Side-chain replacements in an antibody Fv against a putative GTP cyclohydrolase

The target was a putative GTP cyclohydrolase 1 type 2 from Chloroflexota: MQNFTDVKLEIFVPQDHALTIRDELAKIGVGVIGNYDHCVALTQVTGYFRPTEGANPFEGKVGEISVVIEYKLEVNCKRELVNEALKTIRKFHPYEEPLINIFPLVNHLFEK

The starting antibody Fv was: VH: QVQLQESGPGLVKPSETLSLTCTVSGFISEWQFFHWVRQAPGKGLEWLGVIDLDGSTNYNTPFTSRLTISVDTSKNQFSLKLSSVTAADTAVYYCARDTNLALAHWGQGTLVTVSS VL: EIVLTQSPDFQSVTPKEKVTITCRASQSVGSYLHWYQQKPDQSPKLLIKHAKKLESGIPSRFSGSGSGTDFTLTINSLEAEDAATYYCQQAYSIPHTFGQGTKLEIK

Predicted starting complex, target first:
């Protein structure tokens, strides 16, 4: 059911773009927790992928498993801001098809 | 598959308004932005401004009082108006679409000459 | 505004040689720097986006590197069709700006 007001965004992004995306999301009110803004978590991850025929890979070679270091950026977002957040992320992300996961949050159901 | 084409008069008199239209064929998404860039003969590229589909604009500082960029989404058209032109505004004018802030698609450009 | 300074302004080059063009920003642009090729009487063509990502359809002899203020475009084995003017462009902040250009000619 539609019983959530907030989501967690999970964005996979090269290191050099992560903090700029945090800052642009903050300008539209994404990443606010109480009286704190710019609230994000960054986790360095090892990414694995294999480019297939038709790819123009920034990293790796077609037909071979590639290994890259990138960052997982996690940020809380009000449901009503998600579409504007996605527009912002795609604008500042270096990939045309960035991986962006959206998870509904149910924290409010367990608050006192 | 995205194509851009500039159109408008090639000759404009000093002090008048230069008016150009960029027609876009192909798919337009809300996270793509449209730019105007010009190039005086024998000179480098000069960024003029950008517009998104909701009509929000940003202009290069010297042009803020003379430049208007607008969009007609029903016609997939972007317009440039530059008022009070002088010979210094003689240039090839390009429209371009960015993808991820990089100008991946450019029109062919149109020469506008400002001459009395 | 952010000023981009390219070096050199002009270079006469021999085919098959490695060519390096630099772009220096007056303040950090992160990796929001792009490279364009422009041949006479043609529109600019995007070569490299976000400092180092090769645009689809561009030959692999082109590569880009750098972040922050110092960026490099490299042509690893110059071909005759690479004679053109090359521009860097920052898209980090408004106004977006271009470098003054680097003209490559074939000896």
């Amino acid at each position: 059911m539609q019983n959530f007001t907030d989501v967690k965004l999970e964005i996979f992004v090269p290191q050099d773009h992560a903090l700029t995306i945090r800052d642009e999301l903050a300008k539209i009110g994404v990443g606010v927790i109480g009286n704190y803004d710019h609230c994000v978590a960054l986790t360095q991850v090892t990414g694995y992928f294999r480019p297939t025929e038709g790819a123009n890979p920034f990293e790796g070679k077609v037909g071979e498993i590639s290994v890259v270091i990138e960052y997982k950026l996690e940020v809380n977002c009000k449901r009503e801001l998600v579409n504007e957040a996605l527009k912002t992320i795609r604008k500042f992300h270096p990939y045309e098809e960035p991986l962006i996961n959206i998870f509904p949050l149910v924290n409010h159901l367990f608050e006192k | 598959q995205v194509q851009l084409q500039e159109s408008g008069p090639g000759l404009v008199k000093p002090s008048e308004t230069l008016s150009l239209t960029c027609t876009v064929s192909g798919f337009i998404s809300e996270w793509q932005f449209f730019h105007w860039v010009r190039q005086a003969p024998g000179k480098g590229l000069e960024w003029l401004g950008v517009i998104d589909l909701d009509g929000s604009t940003n202009y290069n500082t010297p042009f803020t009082s003379r430049l208007t960029i607008s969009v007609d989404t029903s016609k997939n058209q972007f317009s440039l108006k530059l008022s009070s032109v002088t010979a210094a505004d003689t240039a090839v004018y390009y429209c371009a679409r960015d993808t991820n802030l990089a100008l991946a698609h450019w029109g062919q450009g149109t020469l506008v000459t400002v001459s009395s | 505004e952010i000023v981009l300074t390219q070096s050199p302004d002009f270079q006469s080059v021999t085919p098959k040689e490695k060519v390096t063009i630099t772009c220096r920003a007056s303040q950090s642009v992160g990796s929001y720097l792009h490279w364009y090729q422009q041949k006479p009487d043609q529109s600019p063509k995007l070569l490299i986006k976000h400092a180092k990502k090769l645009e689809s359809g561009i030959p692999s002899r082109f590569s880009g590197s750098g972040s922050g203020t110092d960026f490099t475009l490299t042509i690893n084995s110059l071909e005759a069709e690479d004679a053109a003017t090359y521009y860097c462009q920052q898209a980090y902040s408004i106004p977006h700006t271009f470098g003054q250009g680097t003209k490559l000619e074939i000896k």

All structures and binding effects described here were computed, not measured. Numbering is sequential along each chain, and antibody residues are marked VH or VL.

The site combined helices and loops. VH lay against the target's basic K87, R90 and K91 and the stretch from F92 to Y95, while VL covered target D16, H17, T20, F58, F92 and P94. Each mutant was made from, and compared with, the best design so far, called the baseline.

Mutant 1. With N to G at VH position 100 and L to I at VL position 54, predicted binding went down sharply. VH N100 had hydrogen-bonded to the backbone of target R90, H93 and Y95, whereas VL L54 had no lasting contact. Losing those bonds was the likelier cause, although the mutant could not be placed reliably.

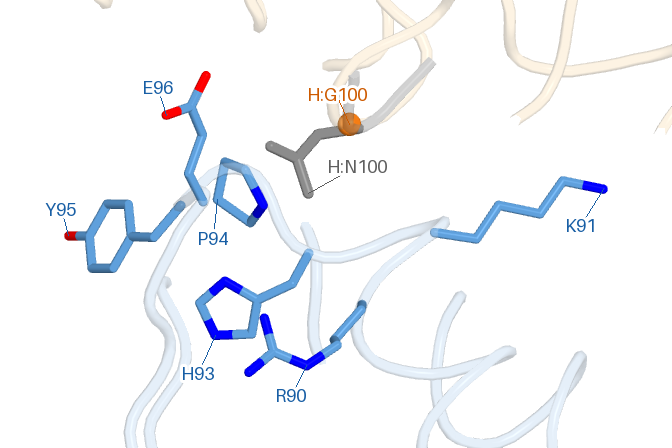
N (gray) to G (orange) at VH position 100, overlaid on the baseline pose, with target R90, H93 and Y95 in blue. These views use one predicted model apiece and draw its polar contacts as dashes; the text counts only contacts that most of the models share.

Mutant 2. Following N to D at VH position 100, the Fv was predicted to bind far more weakly. No dependable complex emerged, but aspartate keeps asparagine's shape while exchanging a hydrogen-bond donor for a negative charge, probably a poor match for the target's backbone carbonyls.

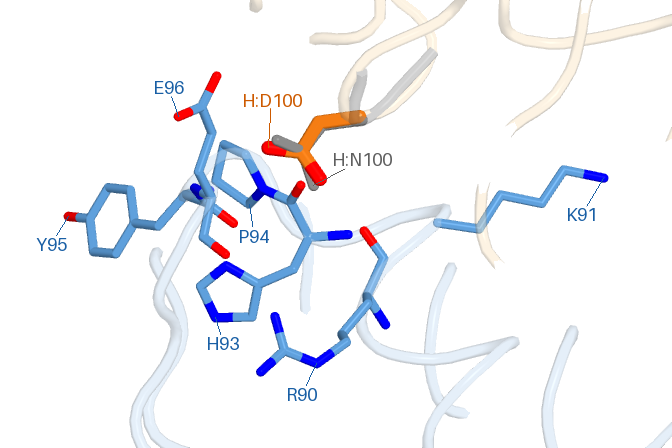
N to D at VH position 100, overlaid on the baseline pose beside target R90, H93 and Y95.

Mutant 3. As a result of D to G at VH position 52 and E to H at VL position 55, computed affinity decreased. VH D52 had formed a salt bridge with target K87, while VL E55 only grazed target N56. Glycine cannot make that bridge, which may explain the loss, though the new arrangement was uncertain.

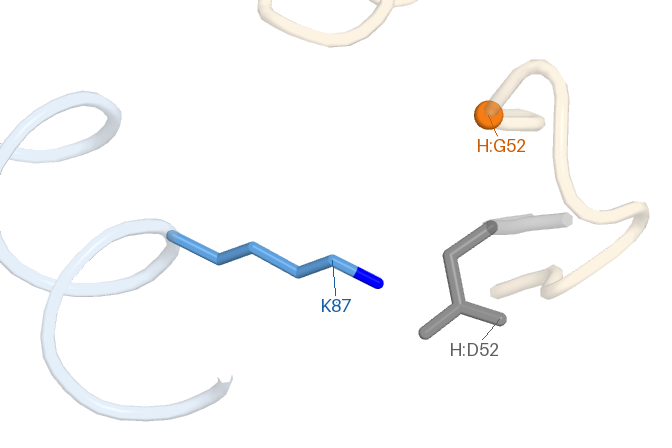
D to G at VH position 52, with target K87.

Mutant 4. The mutant with L to I at VH position 101 and Y to N at VL position 32 was modelled as a much weaker binder. VH L101 had rested against target K91 and F92. VL Y32 had covered target H17, T20 and F92 and hydrogen-bonded to the F92 backbone. The new contacts were unresolved, but asparagine was probably too small to replace the ring.

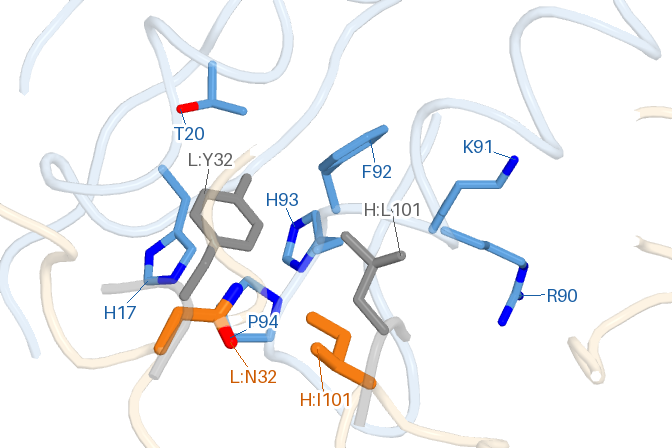
L to I at VH position 101 and Y to N at VL position 32, with target H17, T20, K91 and F92.

Mutant 5. With K to F at VL position 52, predicted binding stayed about level. The lysine had no persistent partner, and the new ring merely brushed target F58, suggesting a peripheral position. The replacement was not kept.

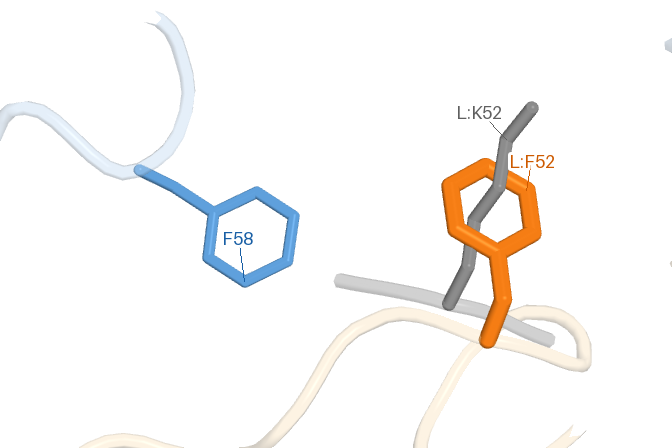
K to F at VL position 52, with target F58.

Mutant 6. Following T to K at VH position 99 and K to I at VL position 53, the Fv was expected to bind more weakly. VH T99 had skimmed target E96, and VL K53 had lain against target F58. Branched isoleucine may follow a ring less well than lysine's flexible chain, but without a trustworthy model neither replacement could be blamed.

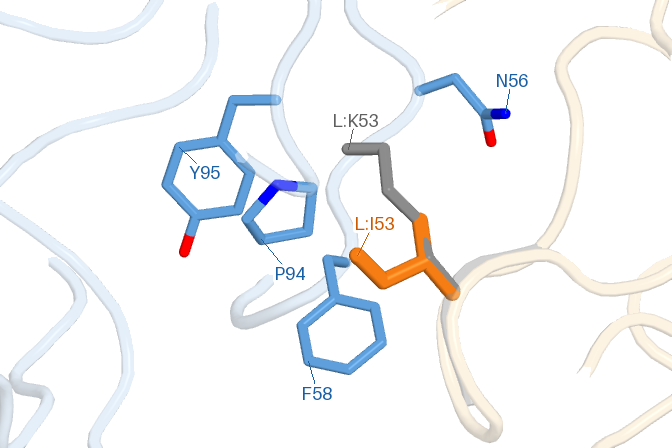
K to I at VL position 53, overlaid on the baseline pose beside target N56, F58 and P94.

Mutant 7. As a result of S to H at VL position 31 and L to Y at VL position 54, computed affinity decreased steeply. VL S31 had hydrogen-bonded to target D16, while VL L54 had no regular partner. Either larger side chain might have crowded its neighbours, but the complex was too uncertain to tell.

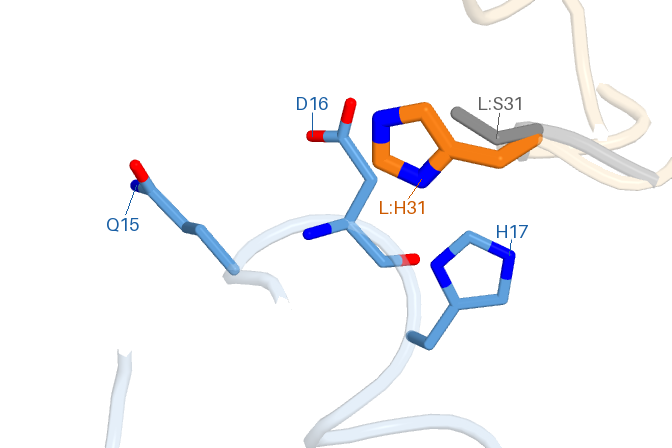
S to H at VL position 31, overlaid on the baseline pose beside target Q15, D16 and H17.

Mutant 8. The mutant with L to I at VH position 101 and Y to R at VL position 92 was a stronger predicted binder and became the baseline. VL R92 kept the tyrosine's packing against target T20 and added a salt bridge to target E24, despite approaching the like-charged K27. VH I101 retained target K91 and F92 and also reached H93. Either replacement could have contributed.

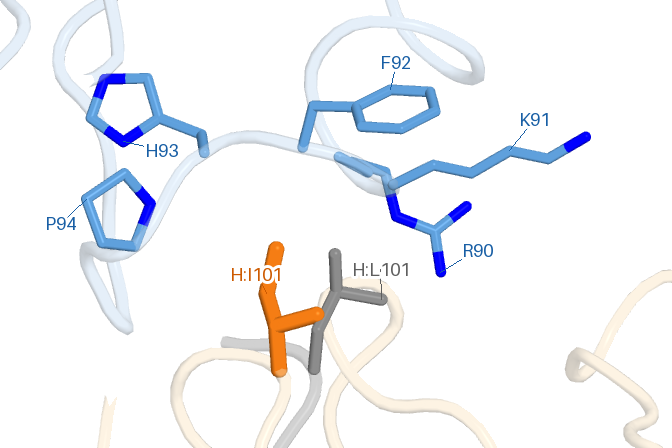
L to I at VH position 101, with the old Fv overlaid on the new pose beside target K91, F92 and H93.

Mutant 9. With E to S at VH position 30, modelled binding stayed roughly where it was, and the baseline stood. The glutamate had made no stable contact, and serine only grazed target R90. Elsewhere, VL R92 gained packing against target F92, while VH F33 lost target K91 and VH D52 lost its bridge to target K87, changes that perhaps offset one another.

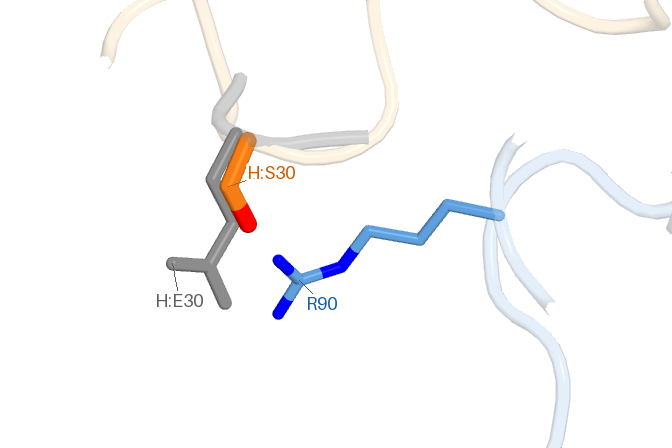
E to S at VH position 30, with target R90.

Mutant 10. Following T to S at VH position 99 and I to W at VH position 101, the Fv was predicted to bind much more weakly. VH T99 had lightly touched target N56, whereas VH I101 had nestled against target K91, F92 and H93. Tryptophan was plausibly too bulky there, though no reliable structure showed this.

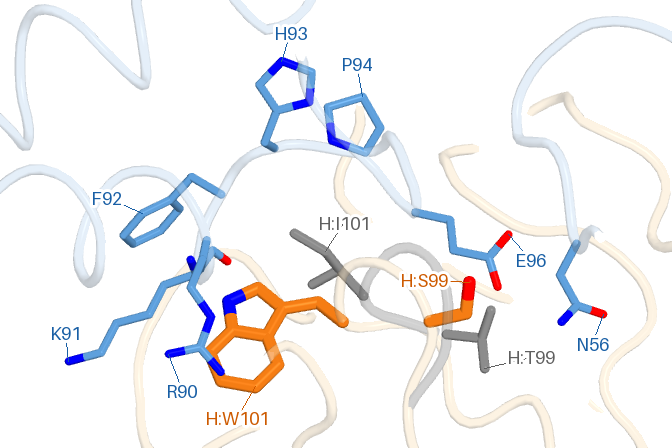
T to S at VH position 99 and I to W at VH position 101, overlaid on the baseline pose beside target N56, K91 and F92.

Mutant 11. After Q to Y at VH position 32 and N to W at VH position 100, computed affinity roughly held. Neither residue at VH position 32 engaged the target steadily. VH N100 had bonded to the backbone of target P94 in this baseline, and tryptophan instead leaned on target K91, so packing may have compensated for the lost bond. Neither replacement was retained.

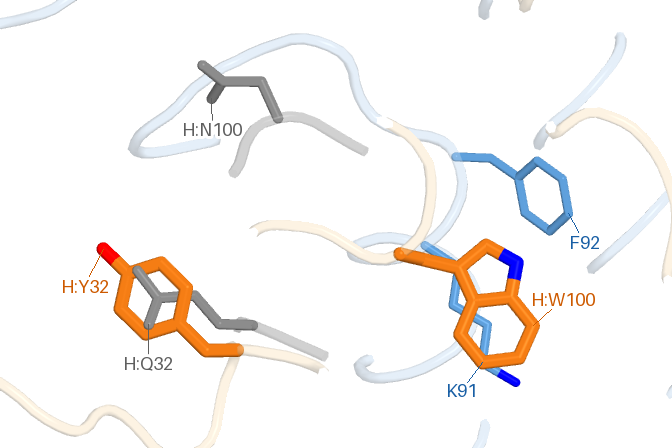
Q to Y at VH position 32 and N to W at VH position 100, with the old Fv overlaid on the new pose beside target K91 and F92.

Mutant 12. The mutant with S to D at VH position 29 and N to D at VH position 100 was predicted to be a far weaker binder. Its placement was unclear. VH S29 had lacked a steady partner, so suspicion fell, as in mutant 2, on putting a carboxylate where asparagine had bonded to the target backbone.

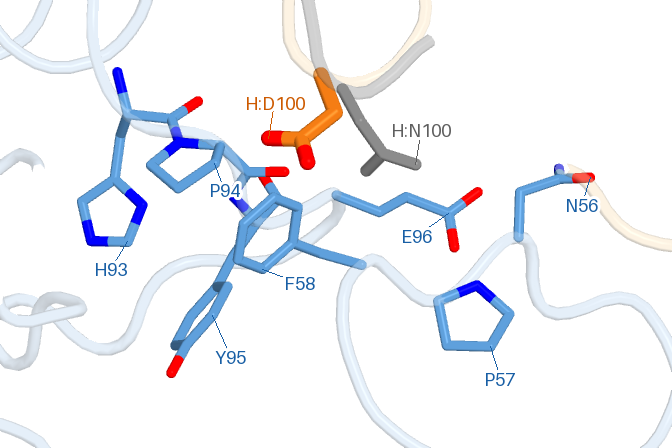
N to D at VH position 100, overlaid on the baseline pose beside target N56, F58 and P94.

Mutant 13. With I to L at VH position 101, predicted binding went up, giving a new baseline. Leucine kept target K91 and F92 but gave up H93, while VH F33 gained packing against target K87. Side-chain shape apparently mattered more than the extra contact. Only VL R92 now differed from the start, so it accounted for the gain in mutant 8.

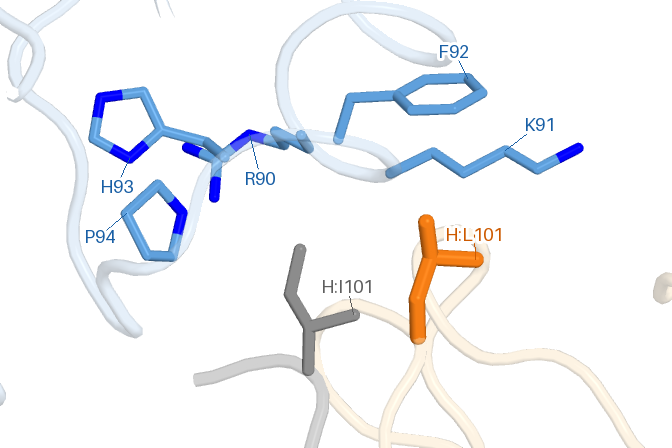
I to L at VH position 101, with target K91, F92 and H93.

Mutant 14. Following S to D at VH position 56 and A to N at VL position 91, the Fv was expected to bind more strongly, and both replacements were kept. Neither original residue had a consistent contact. VH D56 formed a salt bridge with target K87, and VL N91 brushed target F92. The Fv also shifted: VH W31 and F33 left target K87, VH F33 met target R90, VH T99 met target N56, and VH N100 exchanged a backbone bond to target R90 for one to N56. The bridge was a plausible contributor but was never tested alone.

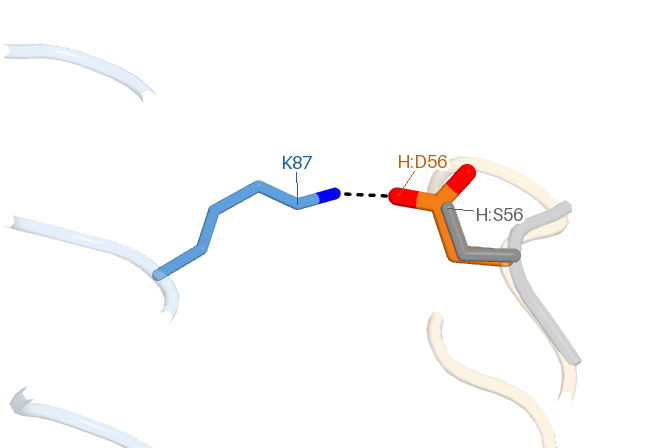
S to D at VH position 56, with the old Fv overlaid on the new pose beside target K87.

Mutant 15. As a result of W to P at VH position 31 and Y to L at VL position 32, modelled affinity decreased greatly. VH W31 had lain against target R90, and VL Y32 against target H17, T20 and F92. No convincing complex was obtained, and losing either ring, or the tyrosine's hydrogen bond, could have been responsible.

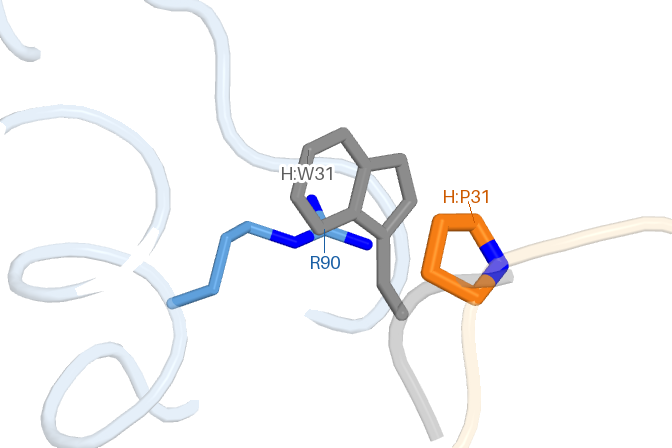
W to P at VH position 31, overlaid on the baseline pose beside target R90.

The best design was mutant 14, carrying VH D56, VL N91 and VL R92. It was predicted to bind far better than the start, with moderate confidence in its interface.

Its sequence was: VH: QVQLQESGPGLVKPSETLSLTCTVSGFISEWQFFHWVRQAPGKGLEWLGVIDLDGDTNYNTPFTSRLTISVDTSKNQFSLKLSSVTAADTAVYYCARDTNLALAHWGQGTLVTVSS VL: EIVLTQSPDFQSVTPKEKVTITCRASQSVGSYLHWYQQKPDQSPKLLIKHAKKLESGIPSRFSGSGSGTDFTLTINSLEAEDAATYYCQQNRSIPHTFGQGTKLEIK

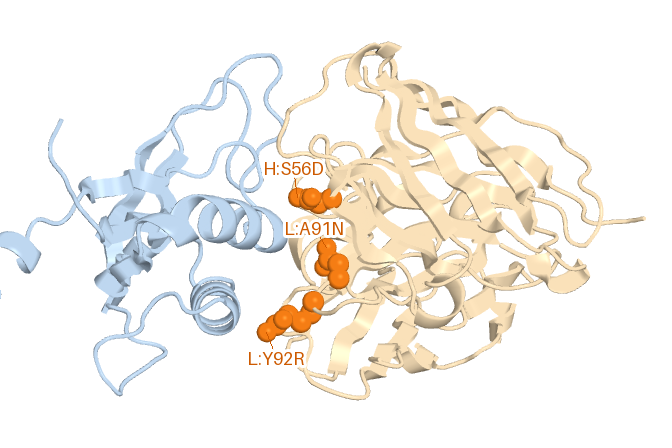
The final complex, with the target pale blue, the Fv pale orange and side chains differing from the start as orange spheres.

Overall, the predictions favored complementary charges around a closely packed center. Acidic VH D52, D54 and D56 bridged to target K87, while basic VL R92 and K53 paired with target E24 and E59, respectively. Between them, target K91 to P94 suited leucine at VH position 101 better than isoleucine. Rings supplied much of the remaining packing: VH W31 and F33 against target R90, and VL Y32 and H50 around target H17. VH position 100 appeared to need an amide that bonds to the target backbone, or possibly a large ring that packs instead.

The predictions argued most directly against aspartate at VH position 100. On the less certain evidence of paired replacements, they also disfavored glycine at VH position 52 or 100, tryptophan at VH position 101, and loss of the tyrosine at VL position 32.